Q: The target is a DUF6894 domain-containing protein from Microvirga, and the binder is an antibody Fv, numbered sequentially along its heavy (HC) and light (LC) chains.

Target: MPRHYFHCTNGVDLVVDRRGRRVHPQRLERAAAHVAGSLMSGLPDLVDWSDWLVNVYDSDGSVVAIVPFCNAHA

Starting design: VH: QVQLQQPGAELVRPGASVKLSCKASGYTFTYYFMNWFKQRPDQGLEWIGRINSYTGYTHYNQKFKDKAILTVDRSSSTAYMQLSSLTSEDSAVYYCTRIGFDIRTLRLKEYWGQGTSVTVSS VL: DVVMTQTPLSLPVSLGDQASISCRSSQTLLGSNGNTYLHWYLQKPGQSPKLLIYKVSNRDSGVPDRFSGSGSGTDFTLKISRVEAEDLGVYFCSQVYQFPYTFGGGTKLEIK

The two are predicted to dock like this:
């Protein structure tokens, strides 16, 4: 399975996924939703997640998926 | 290489509306947020709002909530701002900016259009 | 709204001088994640503003090291160690801590 990086941003902050994850391309959105959920539960001081996105990068540094945090309920 | 192309000037009548464009090139439009700013001849800078080019979600400065509508056209990589009910107070230079983290370097990068000078005739 | 206050409004200098510009915010810009959301911009005559320094002290790529930013909480300073002709223009501080984003009133750096 290829390695992907799940970087999170709201345009002024960046949470870098330094290690990445091996995820099947068909599961990228579900993996991104889990990353978003973990961040929202781990940072209770950030109360407005409405503009946050997960930018999913492949190993070549290209963005292959974008998942808004507001869609991260799955 | 990143460019935000704005028309140089717009001359409009009081009470009319104008739709200002900001055509993006040199990057993937949906990866970044677009901000809009107003600058009057007295050098004041005001943030009007920003739009998420991917989701279309917007944040407005409350001052401009009834004045400006931000939209995007993803197929043409163009951001728009419609200003309504124009008065002399709306005469200004309007900038679009792409703000966000560079996809490859993960460093903050910000690019500004050259601005559109809007003149509301008296 | 977060009010950003810059001093001085006009800063006349000779080339080669040091310059110092102050920016104060009406509330802290320090987020719970340890970042401070204060940026500096330069607008040269006839040009759009350009990002100079982000998050208090980080120079944008291509910005000379004679520019330095410092400060914490509500008090921030931009210093230019040796002013050159290309540094002339209007400097703005801004905050992106919370909506609406706001700017200082500007400081015009000009020749004596």
């Amino acid at each position: 399975m290829p390695r992907h990086y799940f970087h999170c941003t709201n345009g002024v902050d960046l949470v870098v996924d330094r290690r990445g994850r091996r995820v099947h391309p068909q599961r990228l959105e579900r993996a991104a939703a889990h990353v978003a959920g973990s961040l929202m539960s781990g940072l209770p001081d950030l109360v407005d997640w409405s503009d946050w996105l997960v930018n999913v990068y492949d190993s070549d540094g290209s963005v292959v998926a974008i998942v808004p945090f507001c869609n991260a309920h799955a | 290489q990143v460019q935000l192309q704005q028309p140089g000037a717009e001359l409009v009548r009081p009470g009319a509306s104008v739709k200002l464009s900001c055509k993006a090139s040199g990057y993937t439009f949906t990866y970044y947020f677009m901000n809009w700013f107003k600058q009057r001849p007295d050098q004041g800078l005001e943030w009007i709002g920003r739009i998420n080019s991917y989701t279309g979600y917007t944040h407005y400065n409350q001052k401009f909530k009834d004045k400006a509508i931000l939209t995007v056209d993803r197929s043409s990589s163009t951001a728009y701002m419609q200003l309504s009910s124009l008065t002399s107070e709306d005469s200004a230079v309007y900038y679009c900016t792409r703000i966000g983290f560079d996809i490859r370097t993960l460093r903050l990068k910000e690019y500004w259009g050259q601005g559109t000078s809007v003149t509301v005739s008296s | 709204d977060v009010v950003m206050t810059q001093t001085p409004l006009s800063l006349p200098v000779s080339l080669g001088d040091q310059a110092s510009i102050s920016c104060r915010s009406s509330q802290t810009l320090l987020g719970s994640n340890g970042n401070t959301y204060l940026h500096w911009y330069l607008q040269k005559p006839g040009q759009s503003p350009k990002l100079l320094i982000y998050k208090v002290s980080n120079r944008d790529s291509g910005v000379p090291d004679r520019f330095s930013g410092s400060g914490s909480g509500t008090d921030f300073t931009l210093k230019i160690s040796r002013v050159e002709a290309e540094d002339l223009g209007v400097y703005f501080c801004s905050q992106v801590y919370q909506f609406p984003y706001t700017f200082g009133g500007g400081t015009k750096l000009e020749i004596k």

How does this design sit?

A: HC F33, R50 and H59 gather around target loop residues N10, G11 and D51. HC Y31, Y54 and T55 cover target V63, I66 and P68, while CDR-H3 lies over a patch including target L14 and Y57. The LC mainly meets target V12 and D13. All structures and outcomes here are computed, so the rankings reflect predicted interfaces rather than measured affinities.

Q: What happens with HC H59K?

A: HC H59, in CDR-H2, hydrogen-bonds to target D51. The candidate ranks lower than the start. Lysine instead forms a salt bridge with target D48 and a hydrogen bond to target S50. These apparently cannot repay the lost bond, along with lost links from HC Y54 to the target I66 backbone and from HC Y57 to target S50.

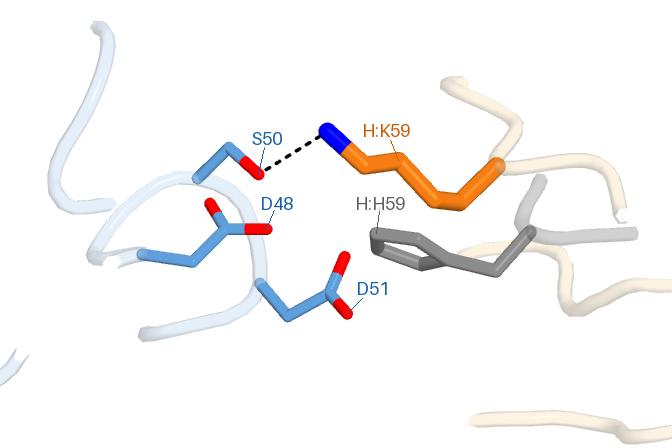
HC H59K, with the old side chain gray, the new one orange, and target D48, S50 and D51 blue. Dashes in these pictures mark polar contacts in a single prediction; the description keeps to bonds found in a majority of the models.

Q: And LC Y101N?

A: This CDR-L3 tyrosine only grazes target V12. The predicted loss is large, and the binder can no longer be placed reliably. So slight a contact does not explain that; the ring may support neighboring loops.

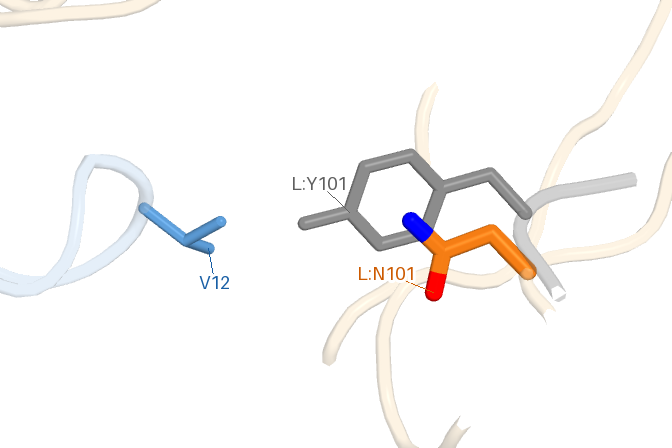
LC Y101N beside target V12.

Q: What about HC T55W?

A: HC T55, in CDR-H2, rests against target P68. The modelled interface deteriorates. Tryptophan reaches both target I66 and P68, but HC Y54 loses its backbone hydrogen bond to the former and its packing against the latter, suggesting that the bulky ring crowds its neighbor.

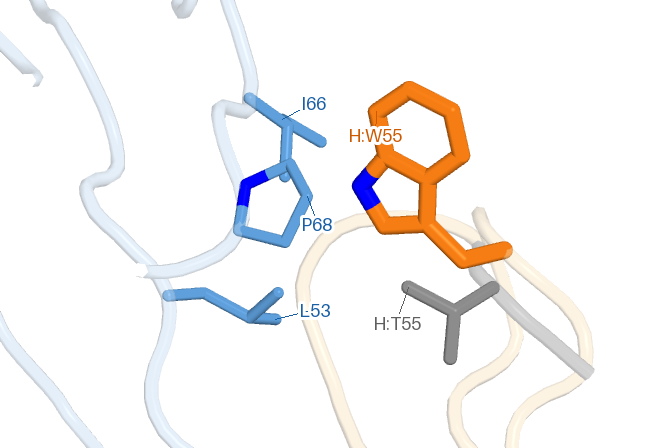
HC T55W with target L53, I66 and P68.

Q: How does LC N35L fare?

A: LC N35, in CDR-L1, brushes target D13. The ranking is essentially unchanged, so the start remains the running best. Leucine makes equally little contact, which probably explains the indifference.

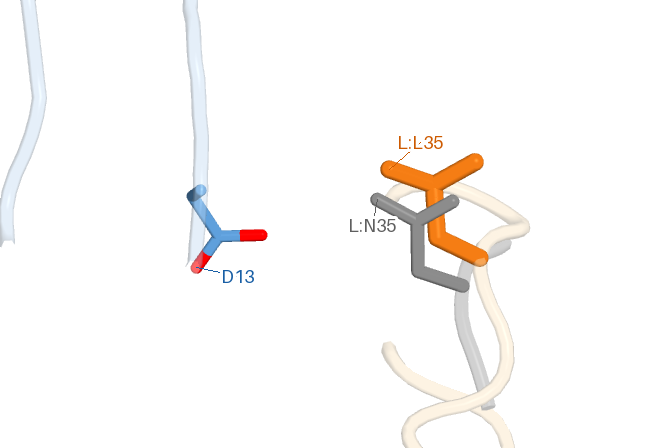
LC N35L near target D13.

Q: What does HC Y54H do?

A: This CDR-H2 tyrosine lies against target I66 and P68 and hydrogen-bonds to the former's backbone. The candidate ranks about level and is not kept. Histidine preserves the packing without the bond, hinting that ring contact matters more here.

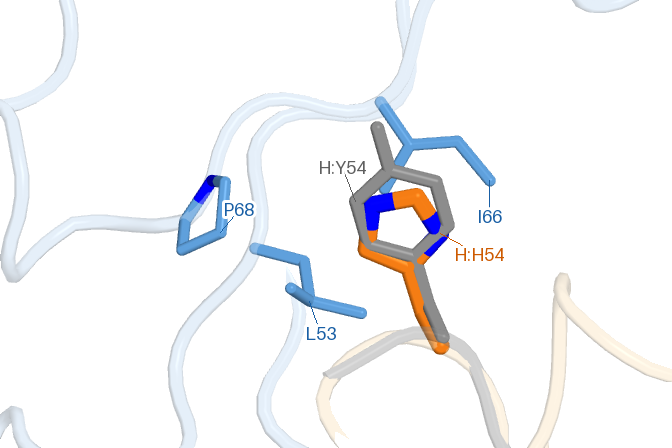
HC Y54H with target L53, I66 and P68.

Q: And HC T55A?

A: This shortens the threonine touching target P68, and the candidate is predicted to bind worse. Alanine makes no lasting contact. HC Y31 and F33 also slip off target I66 and D51 respectively, and HC Y54 loses its hydrogen bond, so threonine may help seat the surrounding residues.

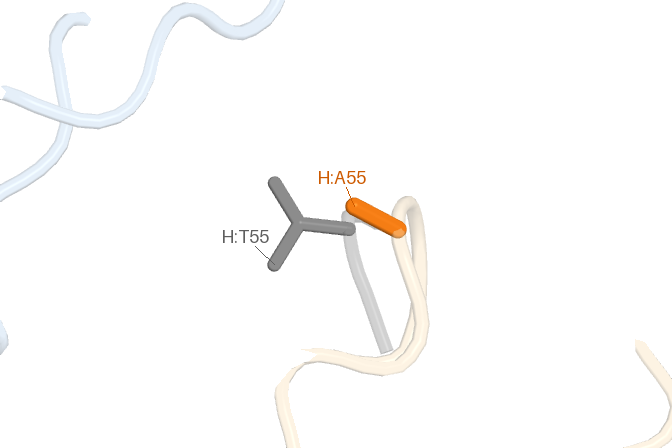
HC T55A, with the old binder laid onto the new pose.

Q: What comes of HC F33Y?

A: HC F33, in CDR-H1, sits against target N10, G11 and D51. The change brings a predicted gain and enters the running best. Tyrosine keeps that packing and hydrogen-bonds to the backbones of target T9 and D51. Target D51 also gains a bond from HC N52 and packing from HC H59. The added hydroxyl likely satisfies backbone groups that phenylalanine cannot.

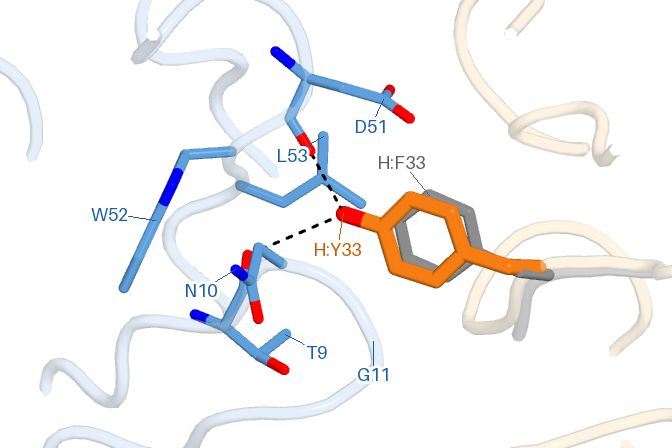
HC F33Y among target T9, N10, G11 and D51.

Q: From there, what about HC Y33M?

A: It replaces the tyrosine bonded to target T9 and D51. This candidate ranks lower. Methionine still touches target N10 and D51, but both backbone bonds go, as do the contacts of HC N52, Y57 and H59 with target D51. Flexible hydrophobic bulk seems a poor substitute.

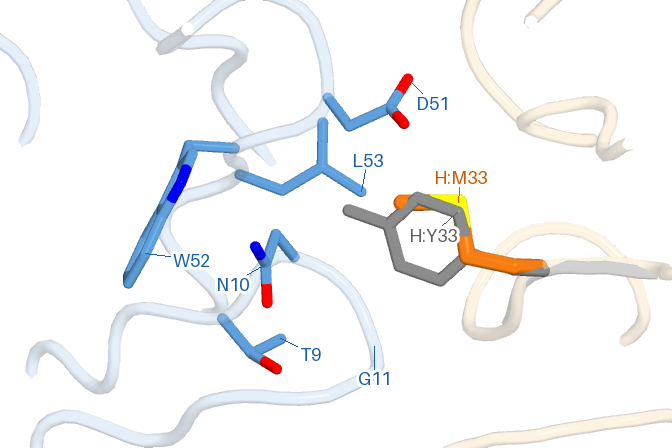
HC Y33M among target T9, N10, G11 and D51.

Q: And HC Y33T?

A: The same tyrosine, spanning target T9 to G11 and D51, becomes threonine. The modelled interface deteriorates sharply, with no dependable placement. Threonine has a hydroxyl, but is presumably too short to deliver it or replace the ring's packing.

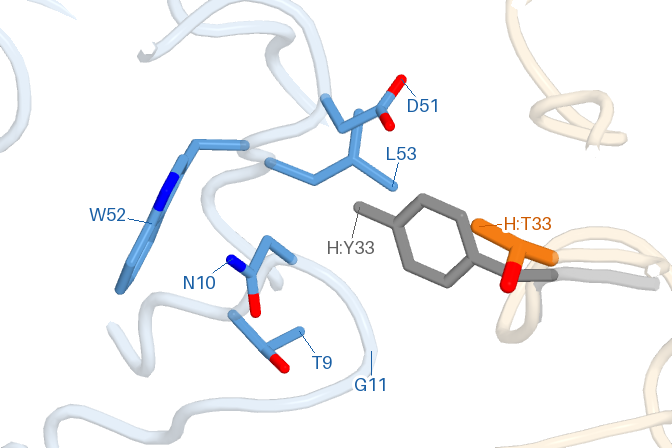
HC Y33T with target T9, N10, G11 and D51.

Q: How about LC N33H?

A: LC N33, in CDR-L1, hydrogen-bonds to target D13. Predicted binding stays about the same, and the change is not kept. Histidine leans on target L43 instead, perhaps an even trade.

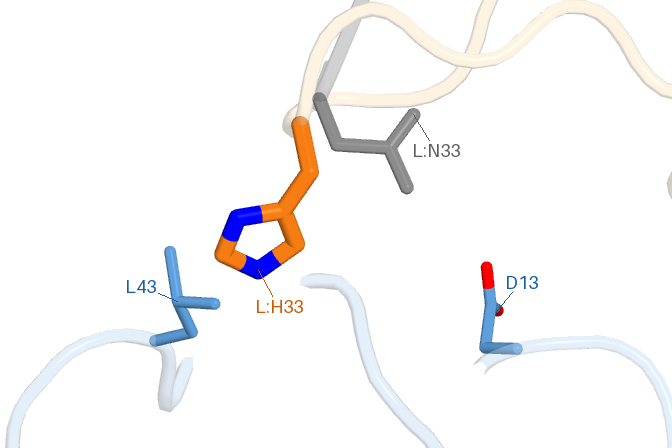
LC N33H with target D13 and L43.

Q: What follows from HC H59N?

A: In the running best, HC H59 presses against target D51. The result is a predicted loss. Asparagine hardly reaches that aspartate, and new packing between LC Y101 and target V12 seems not to compensate. As with lysine, leaving target D51 appears costly.

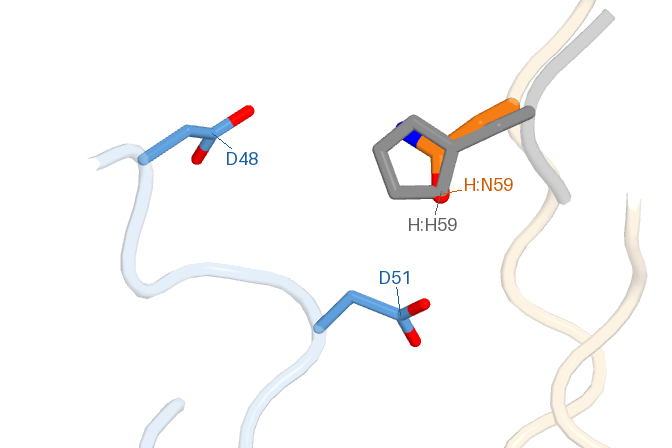
HC H59N near target D48 and D51.

Q: What about HC Y33H?

A: Histidine replaces the ring that covers target N10 and G11 and bonds to target T9 and D51. The candidate ranks far lower and yields no trustworthy pose. With the other variants here, this suggests that the site needs tyrosine's ring, reach and hydroxyl together.

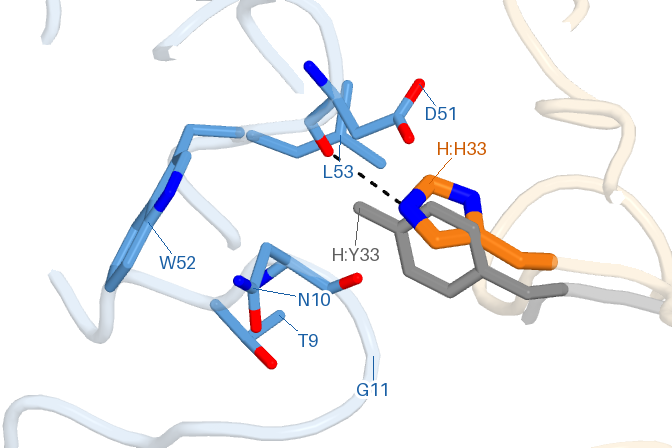
HC Y33H with target T9, N10, G11 and D51.

Q: And LC V56A?

A: LC V56, in CDR-L2, has no consistent target contact. The candidate is predicted to bind better and becomes the running best. Alanine also stays off the target, but neighboring LC K55 gains a hydrogen bond to the target V12 backbone. The effect looks indirect, perhaps because a smaller side chain lets the loop shift.

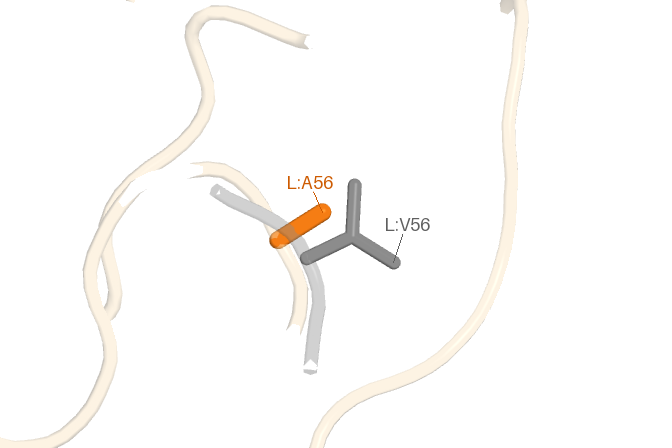
Close-up of LC V56A.

Q: How does HC T55V do?

A: The threonine against target P68 trades its hydroxyl for a methyl group. A large predicted loss follows. Valine still touches the proline, yet hydrogen bonds vanish from HC Y31, N52 and Y54 to target V63, D51 and I66 respectively. Since alanine and tryptophan also lose, threonine's hydroxyl may organize this loop.

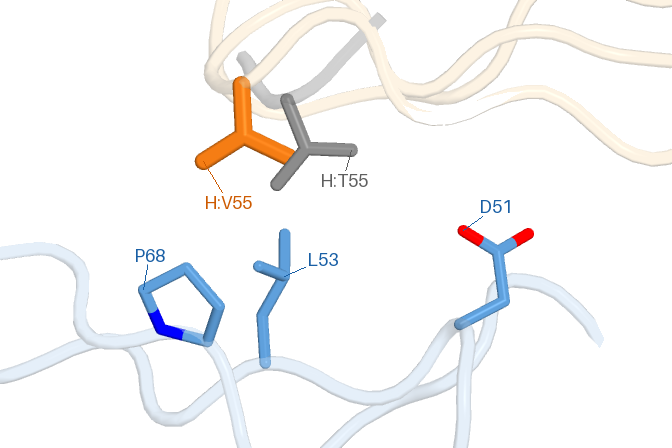
HC T55V with target D51, L53 and P68.

Q: What happens with LC F99R?

A: LC F99, in CDR-L3, makes no stable contact with the target. The modelled interface improves, and the change is kept. Arginine forms a salt bridge with target D48, plausibly because it has both the reach and the opposite charge. CDR-H1 contacts also shift: HC Y31 releases target V63 and I66, while HC T30 meets target V63 and HC Y32 meets target L53 and I66.

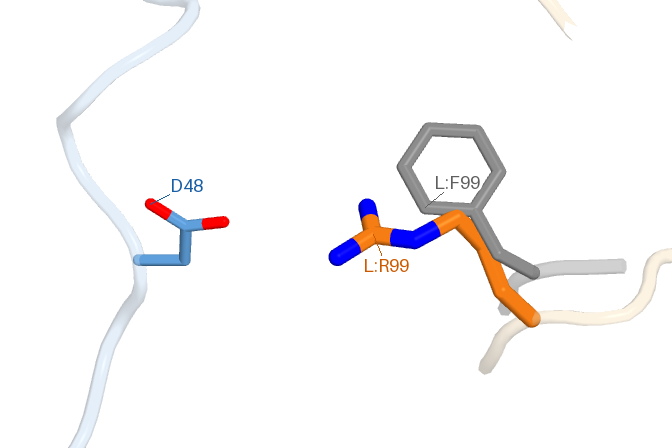
LC F99R beside target D48.

Q: Which design is best overall?

A: The one carrying HC F33Y, LC V56A and LC F99R. It ranks far higher than the start, though its interface is predicted with only moderate confidence.

Final design: VH: QVQLQQPGAELVRPGASVKLSCKASGYTFTYYYMNWFKQRPDQGLEWIGRINSYTGYTHYNQKFKDKAILTVDRSSSTAYMQLSSLTSEDSAVYYCTRIGFDIRTLRLKEYWGQGTSVTVSS VL: DVVMTQTPLSLPVSLGDQASISCRSSQTLLGSNGNTYLHWYLQKPGQSPKLLIYKASNRDSGVPDRFSGSGSGTDFTLKISRVEAEDLGVYFCSQVYQRPYTFGGGTKLEIK

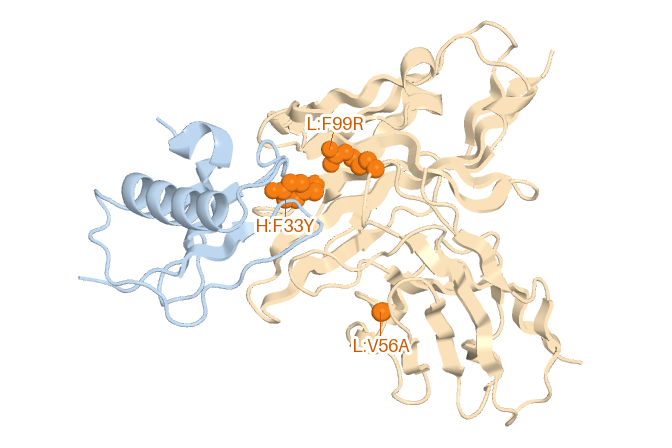
The final complex, with the target pale blue, the binder pale orange, and side chains that differ from the start as orange spheres.

Q: What does this target want from a binder?

A: The predictions favor tyrosine at HC 33, bonded to the backbones of target T9 and D51, with HC R50, N52 and H59 surrounding that aspartate. They favor threonine at HC 55 and accept tyrosine or histidine at HC 54, beside target I66 and P68. Hydrophobic HC F101, I103, L106 and L108 cover the patch around target L14, V16 and Y57, and LC Y37 bonds to target D13, though no candidate tests these.

On the LC, the predictions prefer arginine at 99 facing target D48, alanine over valine at 56, and tyrosine retained at 101. They disfavor smaller or hydroxyl-free side chains at HC 33, nonpolar replacements at HC 55, and changes that draw HC 59 away from target D51.